# Substitutions in a minibinder against an enterobacterial antitermination protein

The binder covered a mostly helical surface of an Enterobacteriaceae antitermination protein, where isoleucine, leucine and methionine side chains lay among charged and polar groups. Nothing was tested at the bench: all structures and effects on binding were computed.

Target, possibly a single domain: MLLGYFKIENKKQMDSNVDICDILDDWGAWVVAGNSSIDWQEIADKYKNVVPHGKKSRRQCSNDEGRIIDISILMLERYKQQEYELIVAHFVIGLSLRAIAKQQGCSDGTIRKRLQKALGFLTGYIAITS

Starting 78-residue binder: SKAEEGLKLVERAFKAKSKEEKVKLGKEIREILIELRHLLGSYAEELIEEEDFEKMSDKEFRKWLRLVREVLKLAKSQ

Backbone model:
Amino acid sequence: MLLGYFKIENKKQMDSNVDICDILDDWGAWVVAGNSSIDWQEIADKYKNVVPHGKKSRRQCSNDEGRIIDISILMLERYKQQEYELIVAHFVIGLSLRAIAKQQGCSDGTIRKRLQKALGFLTGYIAITS
Amino acid sequence: SKAEEGLKLVERAFKAKSKEEKVKLGKEIREILIELRHLLGSYAEELIEEEDFEKMSDKEFRKWLRLVREVLKLAKSQ
């Protein structure tokens, strides 16, 4: 049941101390491992000349968690292309926000604001769909 | 199952070459989402509300299909 899935851990944890960035770090590792339906090659090509400063992939999310998060990410892609690209560049490819800002020719503040909007969309969408 | 039936239609829709076929398959897939709406909850509502396949670009249609595929896979695994 989709509602039960969203209620298992993440909704209560989003209402308390769960950091969406930690969730997305685990999801990013799961994507890099080849488990996701996300096609991130076009974004990787865009940043091919930027060296990732290590992936934070100590732990992958489960397949069930990854598929749920993928749906939210695909919703972000459909409506917020720049925010989607930022999420993939940072959490999947492993680029720092500063490196992304430099590649895009914009300020660190602009990238941080865009990140907060993307995180708000993902958090709010998960809360609505649960 | 309805979820498996939907996934087969999605695969056909990815391979469709004409706009007319894409619109026909999109409408058939939406009917499956409507039948599954009580299982899918609010995920289905946004995807069912996509009602103007004739105005959709190919890029928008492929994005809709990817979403529908993942939602149906999740419904199937329940």
């Amino acid at each position: 049941m989709l509602l039960g899935y969203f209620k298992i851990e993440n909704k209560k944890q989003m209402d308390s101390n769960v950091d969406i960035c930690d969730i997305l770090d685990d999801w990013g590792a799961w994507v890099v491992a080849g488990n996701s339906s996300i096609d991130w090659q076009e974004i990787a090509d865009k940043y091919k000349n930027v060296v990732p400063h290590g992936k934070k992939s100590r732990r992958q999310c489960s397949n069930d968690e990854g598929r749920i998060i993928d749906i939210s990410i695909l919703m972000l892609e459909r409506y917020k292309q720049q925010e989607y690209e930022l999420i993939v560049a940072h959490f999947v490819i492993g680029l720092s926000l500063r490196a992304i800002a430099k590649q895009q020719g914009c300020s660190d503040g602009t990238i941080r604001k865009r990140l907060q909007k993307a995180l708000g969309f993902l958090t709010g969408y998960i809360a609505i769909t649960s | 199952s309805k979820a498996e039936e939907g996934l087969k239609l999605v695969e056909r829709a990815f391979k469709a070459k004409s706009k007319e076929e894409k619109v026909k398959l999109g409408k058939e897939i939406r009917e499956i989402l409507i039948e599954l709406r009580h299982l899918l909850g609010s995920y289905a509502e946004e995807l069912i509300e996509e009602e103007d396949f004739e105005k959709m670009s190919d890029k928008e249609f492929r994005k809709w299909l990817r979403l529908v595929r993942e939602v149906l896979k999740l419904a199937k695994s329940q």

Each variant was compared with the template, the best design up to that point. Substitutions always refer to the binder.

## Y43Q + E46K + L67G

Binder Tyr43 packed against target Ile71, Tyr125 and Thr129, Glu46 grazed target Met75, Tyr79 and Tyr125, and Leu67 contacted target Ile71, Leu74 and Met75. Predicted affinity decreased sharply, and no reliable complex emerged. Lost aromatic packing, charge reversal or a helix-loosening glycine could each have contributed.

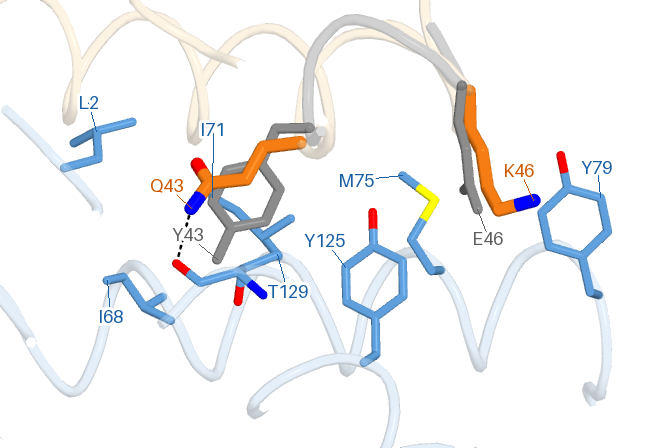
Y43Q and E46K near target Ile71, Met75 and Tyr125, with old side chains gray, new ones orange and target residues blue. These views use one predicted model apiece and draw its polar contacts as dashes; the text counts only contacts that most of the models share.

## L67A

Binder Leu67, in helix 4, rested on target Ile71, Leu74 and Met75. Predicted affinity was essentially unchanged, and the template was retained. Alanine only brushed target Leu74, Met75 and Arg78, and binder Glu70 stopped packing against target Ile71. The leucine's bulk was apparently dispensable.

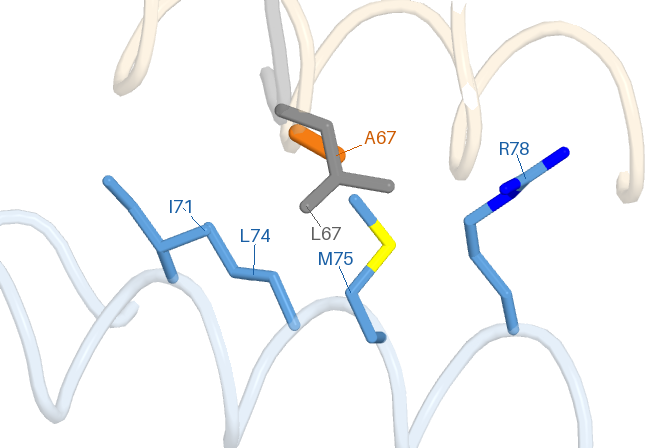
L67A with target Ile71, Leu74, Met75 and Arg78.

## K73Q

Binder Lys73 made marginal contact with Ser37, in a target loop. The glutamine variant was a poorer predicted binder. Its placement was uncertain, and so slight an original contact did not explain the decline.

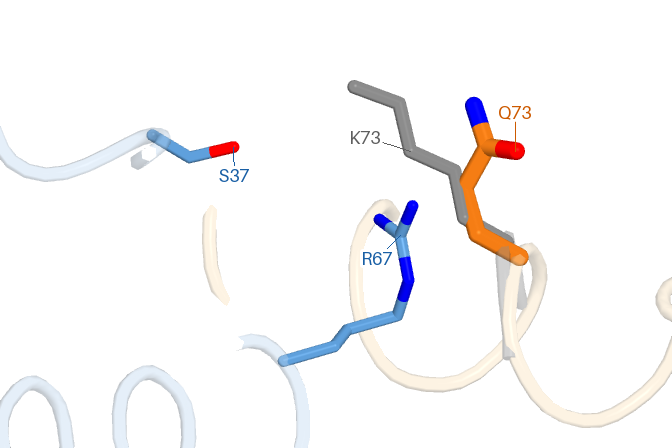
K73Q beside target Ser37 and Arg67.

## S42G + E50R + L74P

Binder Ser42 hydrogen-bonded to the target backbone at Ile128 and Thr129, Glu50 formed a salt bridge with target Arg78, and Leu74 packed against target Ile71. Predicted affinity was far lower, with no dependable docking. Proline may have disrupted helix 4 and arginine may have repelled target Arg78, but the effects were inseparable.

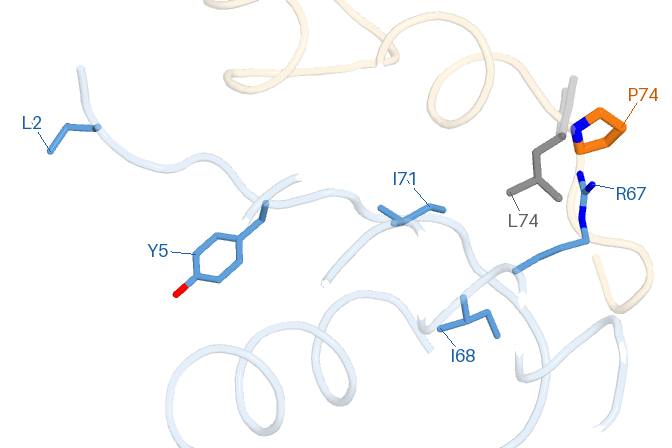
L74P near target Arg67, Ile68 and Ile71.

## L39W + L47W

Binder Leu39 lacked persistent target contact, while Leu47 lay against target Met75. Predicted affinity decreased, and the binder could not be placed with confidence. Either tryptophan may have crowded its surroundings.

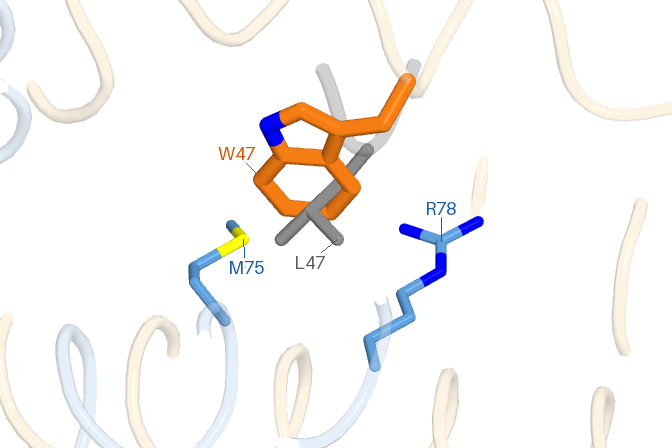
L47W laid onto the template's pose, with target Met75 and Arg78.

## K73S

Serine replaced binder Lys73, which skimmed target Ser37. This was a much poorer predicted binder, without a well-defined bound position. As with glutamine, the contacts offered no explanation.

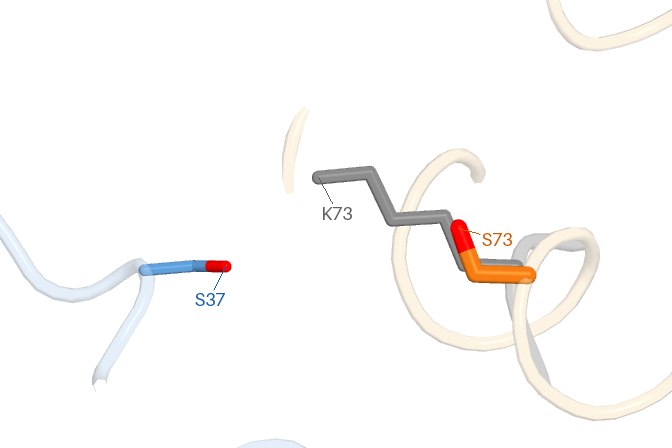
K73S next to target Ser37.

## E70A

Binder Glu70 hydrogen-bonded to target Ser37 and packed against it and Ile71. Predicted affinity increased greatly, and this variant became the template. Alanine lightly touched target Ser37, Asp70, Ile71 and Leu74. Binder Arg66 gained packing against target Asp39, and Arg69 a hydrogen bond to the target's Ser37 backbone. Removing a bulky acid from beside hydrophobic residues and an aspartate probably allowed a better fit, outweighing the lost hydrogen bond.

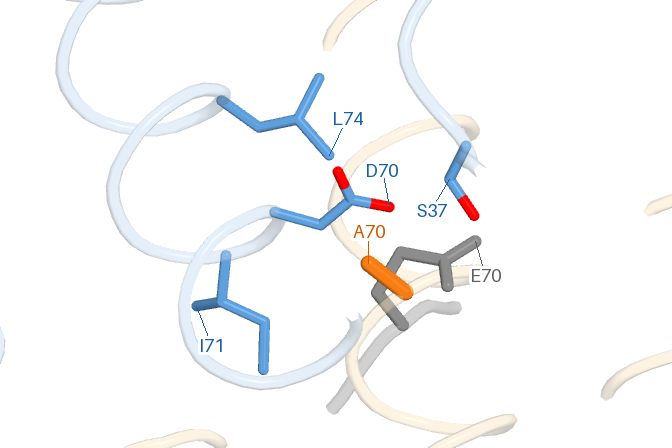
E70A among target Ser37, Asp70, Ile71 and Leu74.

## E46D + E51L + S77R

Binder Glu46 packed against target Met75, Glu51 formed a salt bridge with target Arg78, and Ser77 grazed target Asp64 and Arg67. Predicted affinity was much lower. Asp46 kept the packing and added a backbone hydrogen bond with target Arg78, while Arg77 paired with target Asp64. Leu51 had no lasting contact, so its lost salt bridge was a plausible, though unisolated, cause.

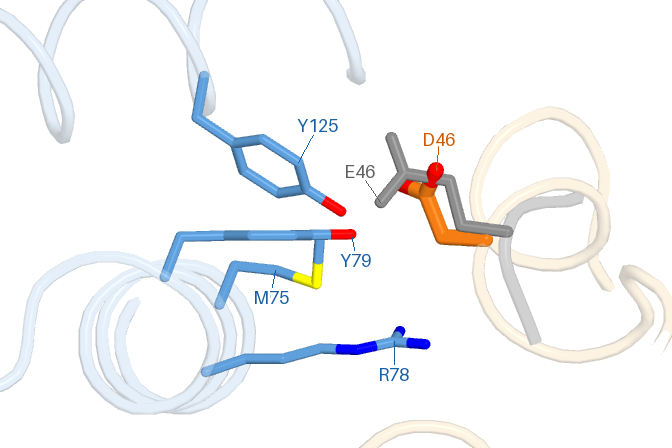
E46D with target Met75, Arg78, Tyr79 and Tyr125.

## A70L

Binder Ala70 lay just within reach of target Ser37, Asp70, Ile71 and Leu74. With leucine, predicted affinity decreased steeply and no credible complex formed. Since alanine outperformed both glutamate and leucine, the site probably needed smallness more than added hydrophobic surface.

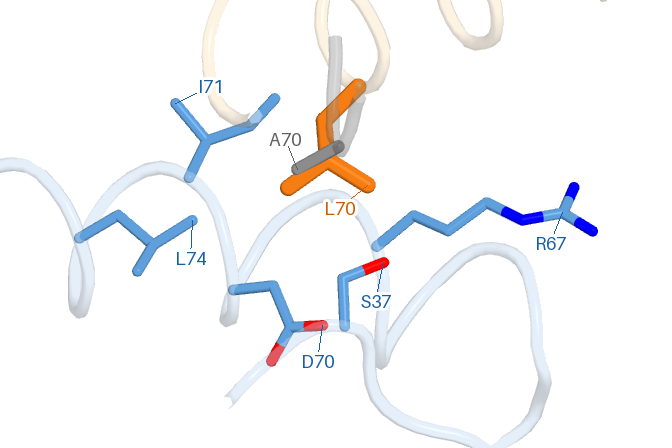
A70L facing target Ser37, Asp70, Ile71 and Leu74.

## S42K + R66H

Binder Ser42 now only grazed target Thr129, while Arg66 packed against target Asp39 and formed a salt bridge with Glu77. The pair gave a far poorer predicted binder. Lys42 packed against target Thr129 and hydrogen-bonded to the Ile128 backbone. His66 still touched target Asp39 and hydrogen-bonded to the Ser37 backbone, but lost the salt bridge. These new bonds may have been inadequate replacements for that charge pair.

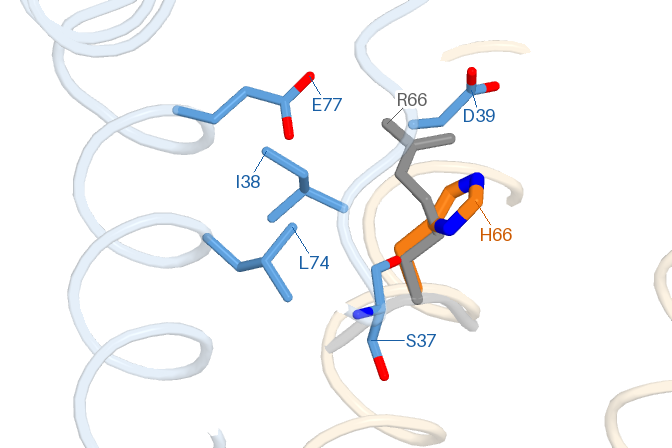
R66H near target Ser37, Asp39 and Glu77.

## L47R + K73E + L74A

Binder Leu47 brushed target Arg78, Lys73 brushed target Ser37 and Arg67, and Leu74 packed against target Arg67, Ile68 and Ile71. Predicted affinity decreased substantially. Arg47 made no stable contact, Glu73 scarcely reached target Arg67, and Ala74 met target Tyr5 instead. Binder Glu46 gained packing against target Tyr125, but Leu67 lost target Ile71. Reduced cover of the target's isoleucines was one possible cause.

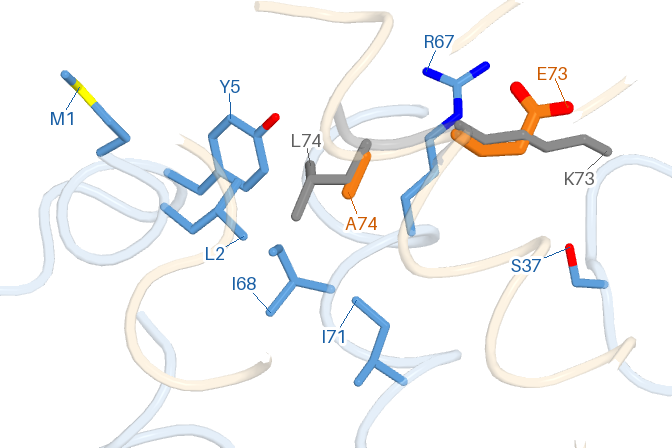
L74A and K73E near target Tyr5, Arg67, Ile68 and Ile71.

## L67M

Binder Leu67 still contacted target Ile71, Leu74 and Met75. Predicted affinity was far lower with methionine, which packed against target Leu74, Met75 and Arg78. Hydrogen bonds from binder Lys63 to target Gln81 and from binder Arg69 to the target's Ser37 backbone disappeared. Because alanine was tolerated, the longer side chain may have displaced its neighbours.

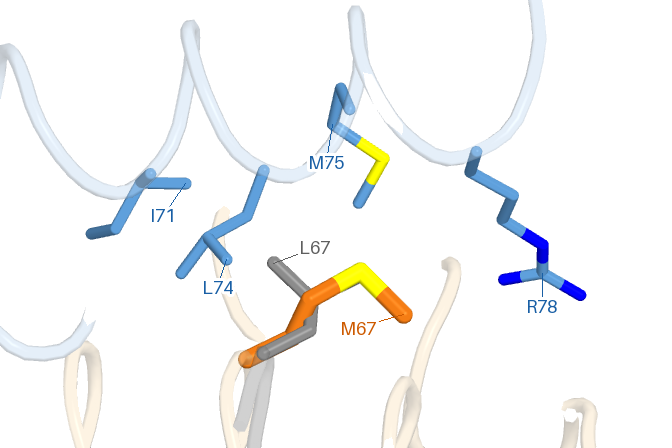
L67M against target Ile71, Leu74, Met75 and Arg78.

## V71I

Binder Val71 packed against target Ile71. The isoleucine variant was a poorer predicted binder. It kept the same partner, so the contacts left the result unexplained, although the extra carbon may have strained a snug fit.

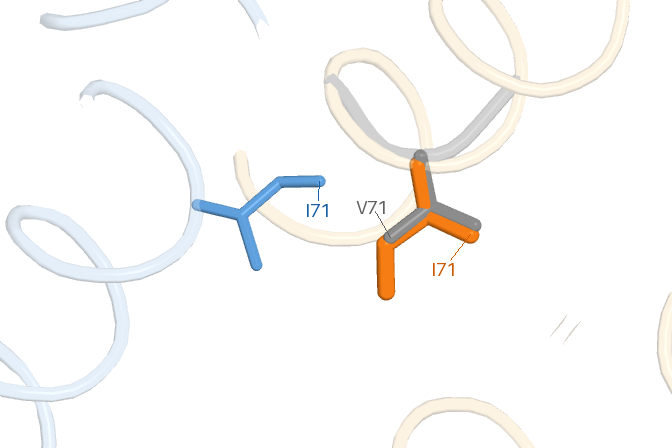
V71I opposite target Ile71.

## R66H + A70L

Binder Arg66 engaged target Asp39 and Glu77, while Ala70 lightly touched target Ser37, Asp70, Ile71 and Leu74. Predicted affinity was markedly lower, and the docking was unreliable. A70L had behaved likewise alone, so the histidine's contribution remained unknown.

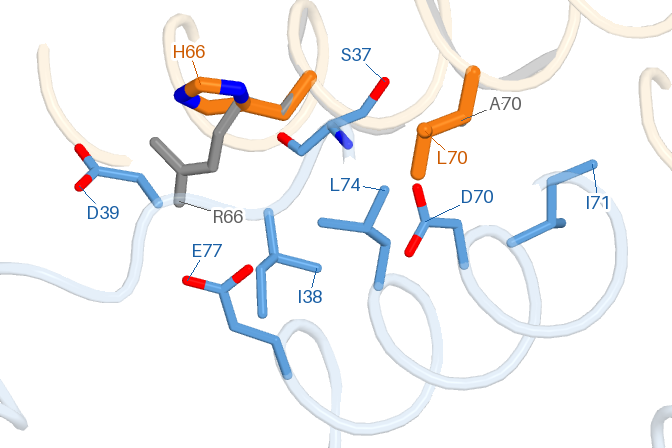
R66H and A70L laid onto the template's pose, near target Asp39, Ile71 and Glu77.

## E46D + L67A

Binder Glu46 rested on target Met75, and Leu67 on target Ile71, Leu74 and Met75. Predicted affinity increased, and both substitutions entered the template. Asp46 retained its packing, while Ala67 skimmed target Leu74, Met75 and Arg78. Binder Ser42, Leu47 and Lys63 gained packing against target Thr129, Met75 and Arg78, respectively. The shorter side chains may have let the helices settle closer, though neither was tried alone on this template.

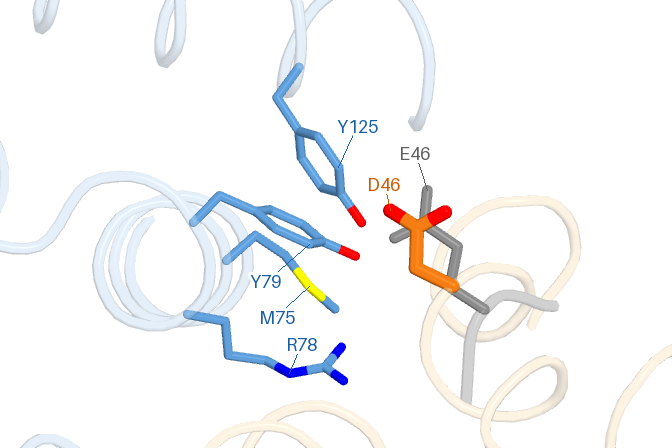
E46D beside target Met75, Arg78, Tyr79 and Tyr125.

## R62K + L72F + K73T

Binder Arg62 and Leu72 had no sustained target contact, and Lys73 grazed target Ser37 and Arg67. This variant was a better predicted binder and became the template. Lys62 and Phe72 likewise made no lasting contact, while Thr73 packed against target Arg67. Binder Arg66 lost packing against target Leu74, and Arg69 its bond to the target's Ser37 backbone. Threonine's packing may have helped, but so might changes within the binder.

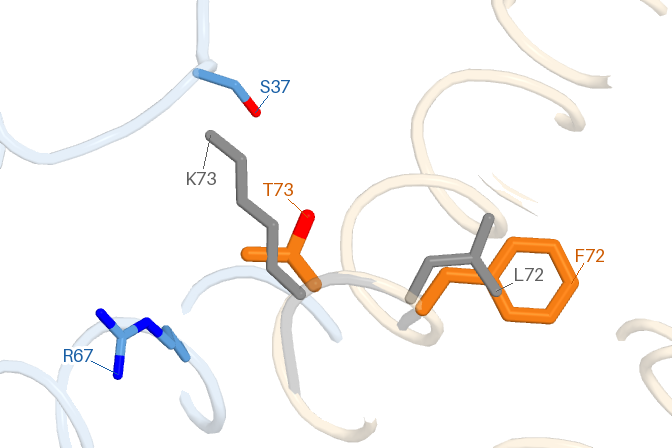
K73T and L72F, with target Ser37 and Arg67.

## S77A

Binder Ser77 packed against and hydrogen-bonded to target Arg67. Predicted affinity stayed about level, so serine was kept. Alanine preserved the packing alone, suggesting that the hydrogen bond contributed little.

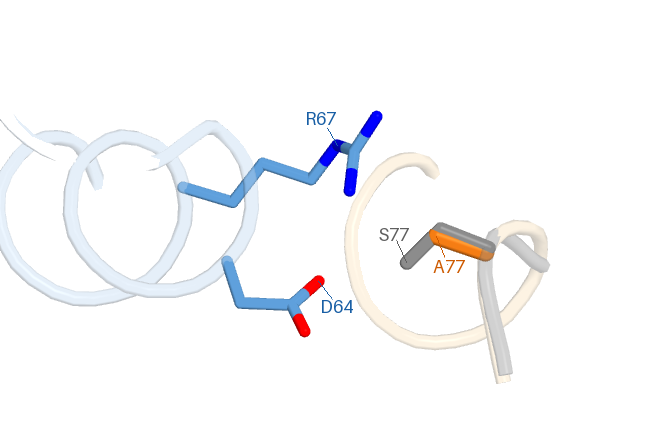
S77A near target Asp64 and Arg67.

## Final design

The best design carried E46D + R62K + L67A + E70A + L72F + K73T. Its interface was modelled with confidence, and its predicted affinity was far higher than that of the starting binder.

Final sequence: SKAEEGLKLVERAFKAKSKEEKVKLGKEIREILIELRHLLGSYAEDLIEEEDFEKMSDKEFKKWLRAVRAVFTLAKSQ

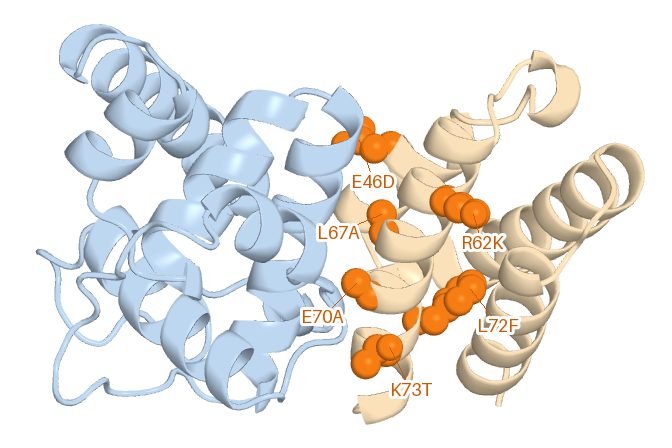
The final complex, with the target pale blue, the binder pale orange and side chains differing from the start as orange spheres.

## What the predictions favored

The predictions favored close hydrophobic cover from binder helices 3 and 4. Binder Tyr43 and Leu74 covered target Ile68 and Ile71, with Ala70 and Val71 also against target Ile71. Binder Asp46 and Leu47 packed against target Met75. A small side chain at binder position 70 gave the clearest gain, and alanine sufficed at 67.

Around this core, the favored design matched charges: binder Glu50 with target Arg78, and binder Arg66 with target Glu77. Binder Lys63 hydrogen-bonded to target Gln81 and the Glu77 backbone, and binder Asp46 to target Tyr125. Compact side chains at binder positions 73 and 77 lay against target Arg67.

The predictions disfavored glutamate or leucine at binder position 70, methionine at 67, isoleucine at 71, and glutamine or serine at 73. Helix-breaking residues, tryptophans and the removal of salt bridges also accompanied lower predicted affinity, but only in combined substitutions, so the case for avoiding them was less certain.